Biochemist: The target is a nuclear transport factor 2 family protein from Streptococcus, possibly only one domain of it, and the binder is a 76-residue minibinder. Everything discussed here, structures and outcomes alike, is calculated; none of it has been measured.
Target sequence: MKTKLGMMPFWVALLLMGCGSQQEQTGQIEKAQQIRTEHSQSDKKEETVLTQADKDSMIAIFEQMRQAMIDKDMATLDAILPDDYVAVHITGRTQTKAEWLADIENGEMNYYDFLDTEYSFSQEGDRVLMQVKQRIHAKIYGSEGTWSVPGDRYFQKRDGKWQIIG
Starting binder sequence: DDEKSEKIEDLLSLFQIFAEDFEKAKKEGDGEGIERLMEFAIKFFEENYADEDGDEEIKRLFRFFLNFLRFLADKQ

In silico complex, binder last:
């Protein structure tokens, strides 16, 4: 990756992607909460408010992913993550989904705990950015420690279900 | 003081992880990967350790590590 067009936006975009497709998610800001809807409106043009239930759903999926990382539950990780998921590590190294899952399974990457987690949300077009402040206790390449490693993720609601897209 | 020792141990472990990923990128001839690694190392330092009231020994260790990575990258 080149640094020519603003190093800060480039590496921030990599972290915010988390991997995979660069899809935008439609959503709502708190000011748009005046638009209330009782229906599923996947085919309507009305703005929808990002509800607490939406936030809770995205948090639950992310926490399921983190627990699967701890447990080395490959089936759950495979089900949660899109096929084109790309892991972006604190070092900037990227791995495909298959590469990253293999390194969890073979013990190159071991996750023990996630600490001090804080979530916030912002709508970015047709996708939602969930910003995650966290610390990770892990043993990577045989080196063990606890480090501040943001866990930001993009979500999109598809067929009434929230999904990690990057 | 035990808290500082743990923080230094965590930092040294992180340096090892960075060094391993640097070596992987170097073996693959991935110059863009090396540049990205350097950018991520700098960002991590700025976000976590560059504060005015941060521990000076930890800052010196990080600056030494960044300079070491720059030296190795310049030999590409």
């Amino acid at each position: 990756m080149k640094t020519k067009l603003g190093m800060m936006p480039f590496w921030v975009a990599l972290l915010l992607m988390g991997c995979g497709s660069q899809q935008e998610q439609t959503g709502q800001i708190e000011k748009a909460q005046q638009i209330r809807t009782e229906h599923s409106q996947s085919d309507k043009k009305e703005e929808t408010v990002l509800t607490q239930a939406d936030k809770d759903s995205m948090i639950a999926i992310f926490e399921q992913m983190r627990q699967a990382m701890i447990d080395k539950d490959m089936a759950t990780l495979d089900a949660i993550l899109p096929d084109d998921y790309v892991a972006v590590h604190i070092t900037g190294r990227t791995q495909t989904k298959a590469e990253w899952l293999a390194d969890i399974e073979n013990g190159e990457m071991n996750y023990y705990d996630f600490l001090d987690t804080e979530y916030s949300f912002s709508q970015e077009g047709d996708r939602v950015l969930m910003q995650v402040k966290q610390r990770i206790h892990a043993k990577i390449y045989g080196s063990e420690g606890t480090w501040s490693v943001p866990g930001d993720r993009y979500f999109q609601k598809r067929d009434g279900k929230w999904q990690i897209i990057g | 003081d035990d808290e500082k020792s743990e923080k230094i141990e965590d930092l040294l472990s992180l340096f090892q992880i960075f060094a391993e990923d640097f070596e992987k990128a170097k073996k693959e001839g991935d110059g863009e990967g090396i540049e990205r690694l350097m950018e991520f190392a700098i960002k991590f330092f700025e976000e976590n350790y560059a504060d005015e009231d941060g521990d000076e020994e930890i800052k010196r260790l990080f600056r030494f590590f960044l300079n070491f990575l720059r030296f190795l990258a310049d030999k590409q």
Where does the starting design sit?

Structural biologist: Mostly on two stretches of target strand, Val88 to Thr94 and Ile140 to Ser148. Binder helix 1 supplies Asp10, Ser13, Leu14, Ile17, Phe18, Glu20, Asp21 and Lys24; helix 2 supplies Arg36, Phe40 and Phe44. The target surface is largely nonpolar and aromatic, through Ile90, Tyr141 and Trp147, with one prominent positive charge, Arg93, which Asp21 pairs with.

Biochemist: The first candidate carries L14I/E20K, both on helix 1. What happens?

Structural biologist: Predicted affinity is higher, so both edits enter the parent. Leu14 touches the target's Trp147; Ile14 reaches Ile90 as well. Glu20 only rests against Tyr141, while Lys20 keeps that contact and its side chain hydrogen-bonds to the Tyr141 backbone. The pose also shifts, bringing the binder's Glu47 against Ser148 and Pro150. The added contacts probably help, but the two edits can't be separated.

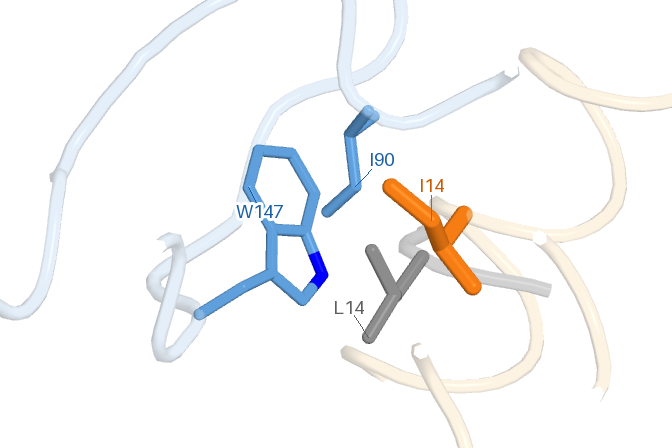
Close-up of L14I, with the old side chain in gray, the new one in orange and the target's Ile90 and Trp147 in blue. Only one of the repeated predictions is pictured each time, with dashes for its possible hydrogen bonds; the discussion ignores those that don't recur across predictions.

Biochemist: Next, I14L/L37I/F40Y, which puts leucine back at position 14 and changes two helix 2 residues.

Structural biologist: This candidate is less likely to bind, by the model, and the parent stays. Leu14 still meets Ile90 and Trp147, and residue 37 stays at the margin. Tyr40 gives up Phe40's contacts with the target's Leu14 and Ile90 but gains Phe10. Further along helix 2, Glu47 loses Ser148 and Pro150, and Asn48 loses its hydrogen bond to the Ser148 backbone. Those losses may explain the drop, whichever edit causes them.

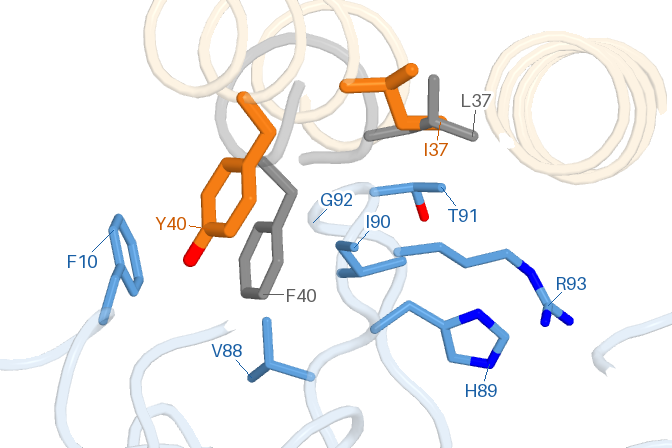
Close-up of F40Y and L37I, with the target's Phe10, Val88, His89, Ile90, Thr91, Gly92 and Arg93.

Biochemist: K20H/K24I swaps two helix 1 lysines. Does it matter?

Structural biologist: Predicted affinity is about level with the parent, which is kept. His20 still lies against Tyr141 but lacks the hydrogen bond of Lys20. Ile24 still touches Arg93 and removes a positive charge from beside it. Elsewhere, Asp10's side chain loses its hydrogen bond to the Thr146 backbone. Relief of charge repulsion may be offsetting the lost hydrogen bonds.

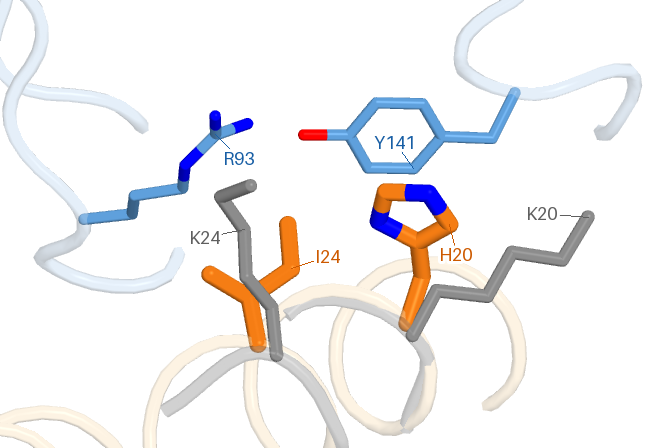
Close-up of K20H and K24I, with the target's Arg93 and Tyr141.

Biochemist: And I14F/K43M, one edit on each of the two helices?

Structural biologist: The model expects essentially no change in affinity, so neither edit is carried forward. Phe14 keeps Ile90, trades Trp147 for Thr91, and seems to be accommodated as a larger nonpolar group. Met43 loses the contact Lys43 had with the target's Phe10. Around them, Asp10 gains Gly145 and Thr146, Leu37 gains Thr91, and Phe40 loses Ile90, so gains and losses look balanced.

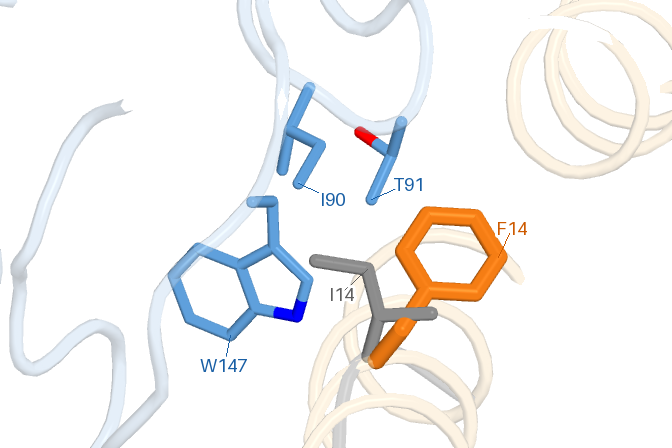
Close-up of I14F, with the target's Ile90, Thr91 and Trp147.

Biochemist: S13E/F18Q/F40L changes three contact residues at once. What is the prediction?

Structural biologist: It is predicted to destabilize the complex severely, and the parent stands. The model cannot place this binder reliably, so only the old contacts can be discussed. In the parent, Ser13's side chain hydrogen-bonds to the Glu144 backbone, Phe18 covers Thr91, and Phe40 spans the target's Leu14, Val88, Ile90, Thr91 and Gly92. Losing two aromatic rings from a nonpolar surface is a plausible cause, but the blame can't be divided among the three.

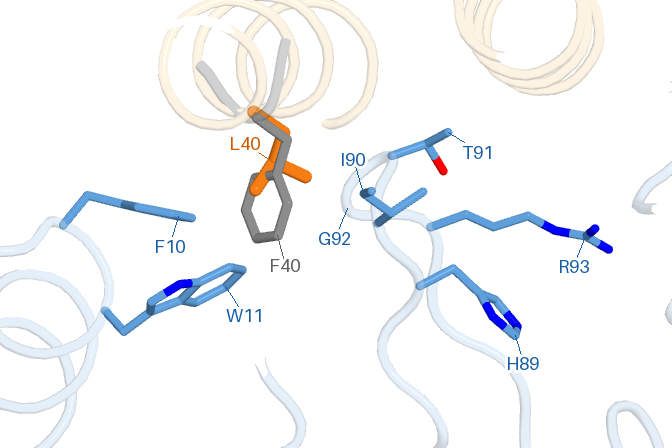
Close-up of F40L, with the variant laid onto the earlier design's pose and the target's Phe10, Trp11, His89, Ile90, Thr91, Gly92 and Arg93.

Biochemist: D10S/D21F/F40L removes two acids and an aromatic ring.

Structural biologist: Predicted affinity falls sharply, and the parent is unchanged. Again there is no dependable placement. In the parent, Asp21 forms a salt bridge with Arg93 and hydrogen bonds with Thr91 and Tyr141, while Asp10 hydrogen-bonds to the Thr146 backbone. Phenylalanine has no charge to offer Arg93, which may be a large part of the loss, though F40L appears here too.

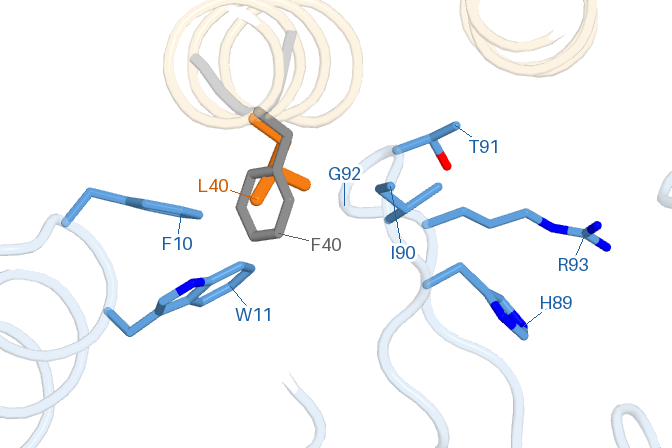
Close-up of F40L, with the variant laid onto the earlier design's pose and the target's Phe10, Trp11, His89, Ile90, Thr91, Gly92 and Arg93.

Biochemist: D2P/I14F pairs the phenylalanine at 14 with an edit near the start of helix 1.

Structural biologist: The candidate scarcely differs from the parent in predicted affinity, and the parent remains. Residue 2 has no lasting contact with the target before or after. Phe14 again meets Ile90 and Thr91 instead of Ile90 and Trp147, with the same adjustments in Asp10, Leu37 and Phe40 as alongside K43M. That repeat suggests position 14 accepts either nonpolar side chain.

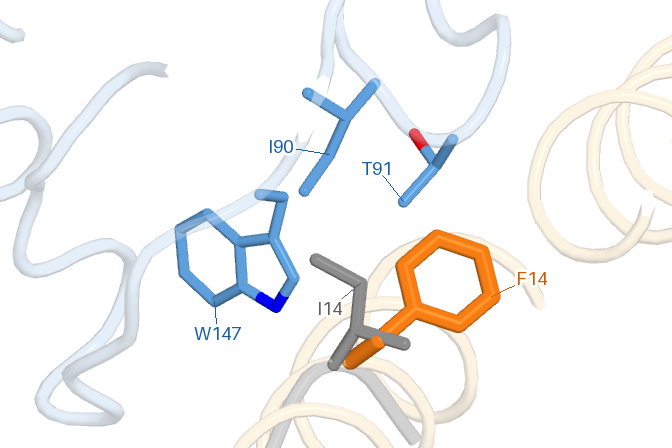
Close-up of I14F, with the target's Ile90, Thr91 and Trp147.

Biochemist: F18S/K24I, both on helix 1?

Structural biologist: It is expected to reduce affinity, so the parent stays. Ser18 has little left of Phe18's contact with Thr91, while Ile24 still touches Arg93. Ser13 exchanges its hydrogen bond to the Glu144 backbone for one to Trp147, Lys20 loses its bond to the Tyr141 backbone, and Arg36 loses its packing against Gly92. Because K24I came out about level alongside K20H, the small, polar Ser18 is the likelier culprit.

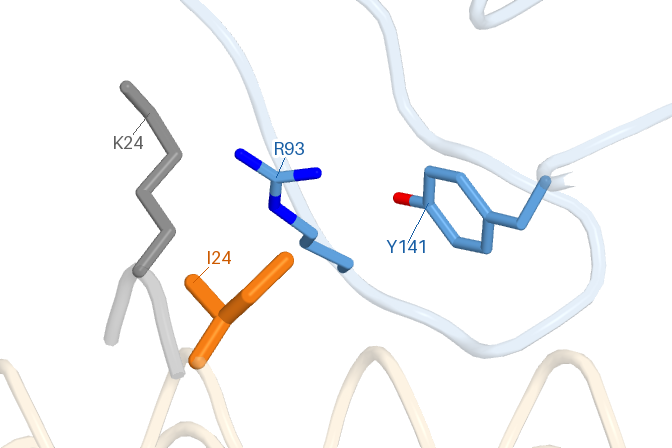
Close-up of K24I, with the target's Arg93 and Tyr141.

Biochemist: F18A/F44L trims a phenylalanine on each helix.

Structural biologist: By the model, this candidate is far less likely to bind; the parent is kept. Ala18 hardly reaches Thr91, and Leu44 has no stable contact where Phe44 touches Ile90 and Trp147. The shifted pose gains a salt bridge from the binder's Glu28 to Arg93 and a hydrogen bond from Asp21 to His89, yet these evidently don't compensate. Lost aromatic bulk is the probable reason, shared between the two edits.

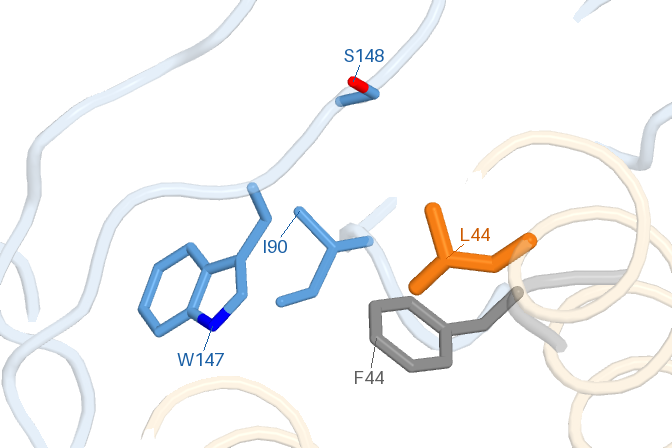
Close-up of F44L, with the target's Ile90, Trp147 and Ser148.

Biochemist: S13Y/D21E keeps the negative charge at 21 but lengthens the side chain.

Structural biologist: Predicted affinity is much lower, and nothing is carried forward. The model offers no reliable pose, so whether Glu21 still finds Arg93 is unknown. The extra length at 21 may not fit, or the bulky Tyr13 may not suit the spot where Ser13 bonds to the Glu144 backbone. This candidate can't distinguish them.

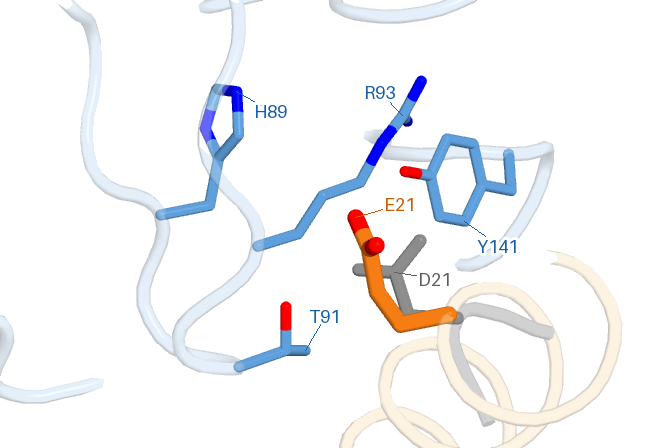
Close-up of D21E, with the variant laid onto the earlier design's pose and the target's His89, Thr91, Arg93 and Tyr141.

Biochemist: What about D21L/L37Q?

Structural biologist: A strongly destabilized complex is predicted, and the parent holds. The new contacts can't be read with confidence. Leu37 has only a marginal contact with Thr91 in the parent, whereas Asp21 has its salt bridge and hydrogen bonds. Leucine can make neither through its side chain, so D21L is the likelier cause, though not an isolated one.

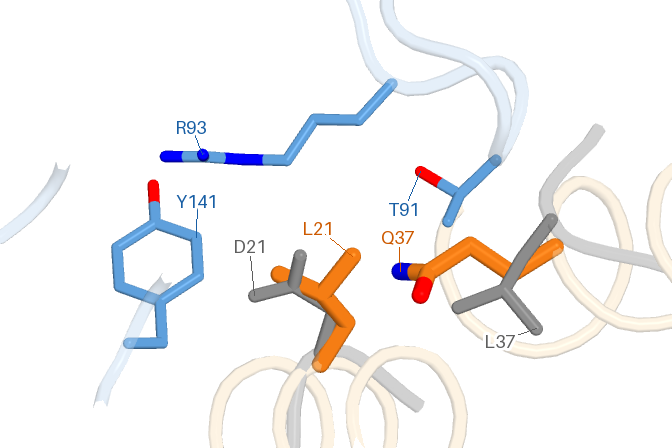
Close-up of D21L and L37Q, with the target's Thr91, Arg93 and Tyr141.

Biochemist: D21N/L37I is subtler: asparagine is close to aspartate in size but uncharged.

Structural biologist: Even so, predicted affinity drops by a large margin, and the parent stays. Here the pose is readable. Asn21 keeps a hydrogen bond to Thr91 and still touches Arg93, but the salt bridge and the Tyr141 contacts are gone. Ile37 remains marginal. Asp10's bond to the Thr146 backbone, Ile17's contact with Tyr141 and Phe40's with Ile90 also disappear. The missing charge probably matters most.

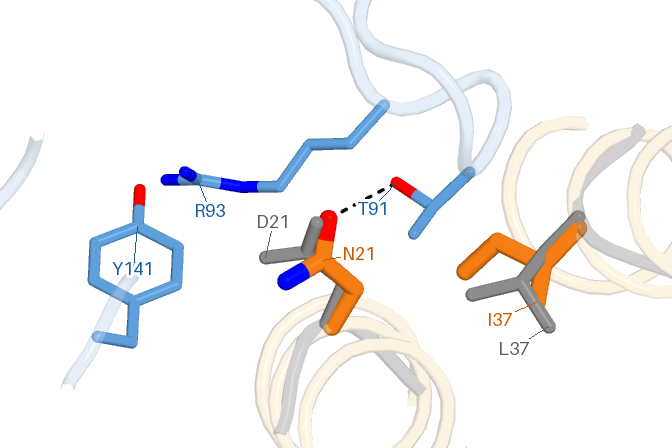
Close-up of D21N and L37I, with the old binder laid onto the new pose and the target's Thr91, Arg93 and Tyr141.

Biochemist: F40Y/D53E revisits position 40, with a second edit in a loop.

Structural biologist: Predicted affinity holds steady, and the parent is retained. Tyr40 keeps Val88, Ile90, Thr91 and Gly92, losing only the target's Leu14; residue 53 has no stable target contact either way. Tyrosine preserves the aromatic ring, which may be why it is tolerated. It also suggests F40Y alone doesn't account for the earlier drop with I14L and L37I.

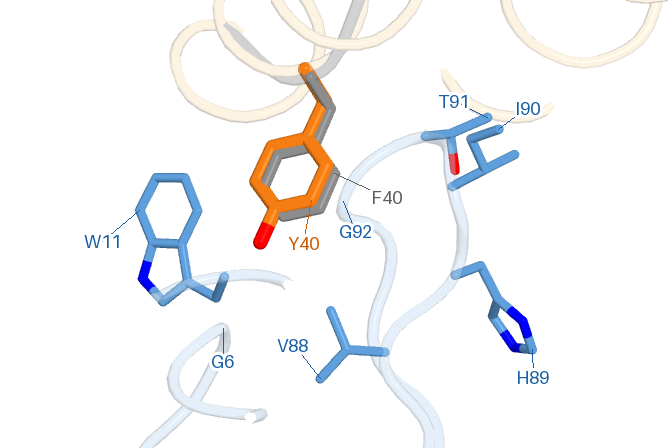
Close-up of F40Y, with the old binder laid onto the new pose and the target's Gly6, Trp11, Val88, His89, Ile90, Thr91 and Gly92.

Biochemist: D10S/F18S/K43F puts two serines on helix 1 and an aromatic on helix 2.

Structural biologist: It is expected to reduce affinity greatly, so the parent stays. Ser10 keeps a hydrogen bond to Trp147 but loses the one to the Thr146 backbone. Ser18 nearly loses Thr91, and Phe43 moves from Phe10 to Pro150. Arg36 also loses its contacts with Gly92, including a backbone hydrogen bond. The new Pro150 contact seems too little to offset all this.

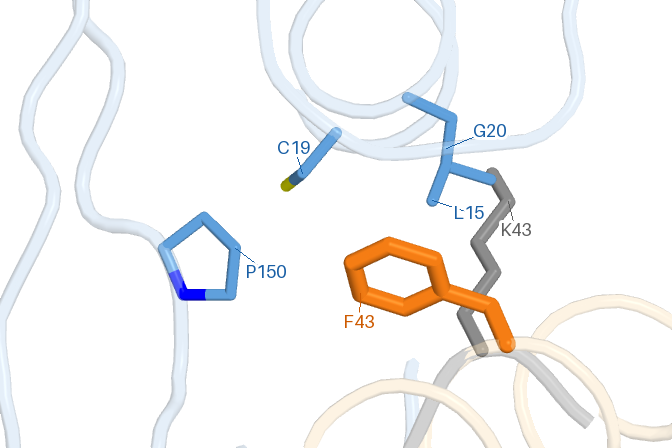
Close-up of K43F, with the old binder laid onto the new pose and the target's Leu15, Cys19, Gly20 and Pro150.

Biochemist: I17W/F40L enlarges one nonpolar residue and shrinks another.

Structural biologist: The model puts affinity far below the parent's, and the parent is unchanged. No trustworthy pose emerges. Ile17 sits among Ile140, Tyr141, Ser143 and Trp147, where tryptophan may simply be too big. F40L is again present, so the fault can't be assigned.

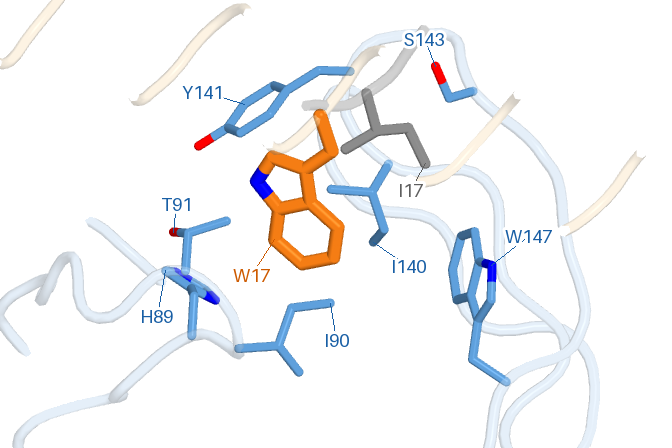
Close-up of I17W, with the target's His89, Ile90, Thr91, Ile140, Tyr141, Ser143 and Trp147.

Biochemist: And K20H/E47I/Q76N?

Structural biologist: This one is predicted to stabilize the complex, and all three edits join the parent. His20 keeps Tyr141 without the hydrogen bond. Ile47 touches the same Ser148 and Pro150 as Glu47, but a nonpolar side chain probably suits Pro150 better than a charged one. Residue 76 makes no lasting contact. Ser13 gains Ser143 and Phe18 gains Ile90, while Phe40 loses Ile90. K20H was part of a level result before, which points towards E47I without proving it.

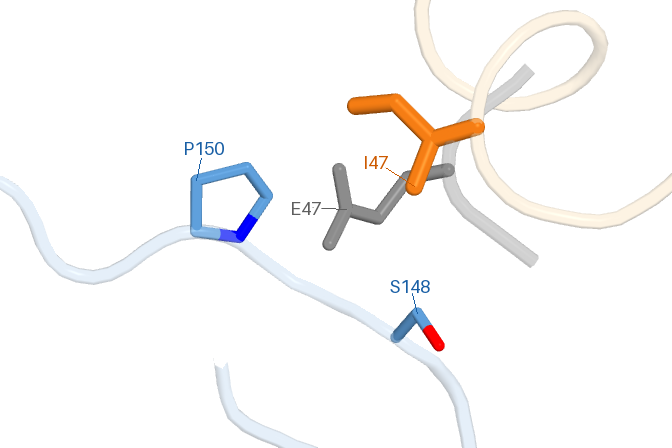
Close-up of E47I, with the old binder laid onto the new pose and the target's Ser148 and Pro150.

Biochemist: So which design ends up best?

Structural biologist: That candidate does. Relative to the start it carries L14I, E20H, E47I and Q76N, and its predicted affinity is higher.
Final binder sequence: DDEKSEKIEDLLSIFQIFAHDFEKAKKEGDGEGIERLMEFAIKFFEINYADEDGDEEIKRLFRFFLNFLRFLADKN

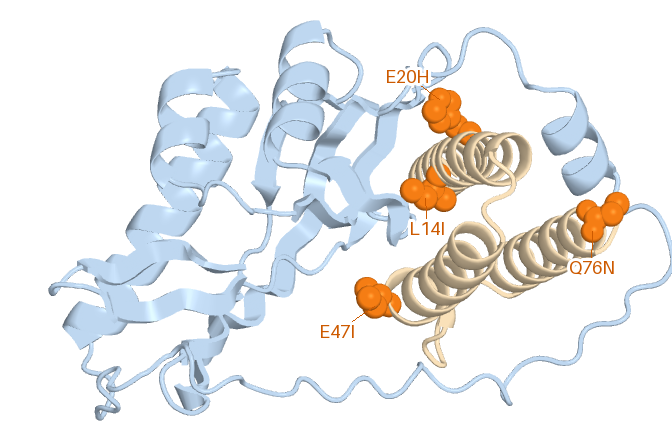
The whole final complex, with the target in pale blue, the binder in pale orange and the side chains that differ from the start as orange spheres.

Biochemist: What does this target want from a binder?

Structural biologist: The predictions favor an acid of exactly aspartate's length at position 21, facing Arg93: Phe, Glu, Leu and Asn all appear in candidates that fall far behind, though always with a companion edit. They favor phenylalanine at 18, since Gln, Ser and Ala all accompany losses, and an aromatic at 40, where Tyr can hold level but Leu appears only in heavy losses. Phe44 looks worth keeping too, on the evidence of one paired edit.

Position 14 wants a nonpolar side chain, with Ile and Phe about equal. Position 20 accepts Lys or His against Tyr141, and a nonpolar residue at 47 is favored beside Pro150. More tentatively, keep Asp10, the small Ser13 and Ile17, because their replacements appear only in failing combinations. Above all, avoid removing the charge at 21 or cutting back the aromatics that cover Ile90, Thr91 and Trp147.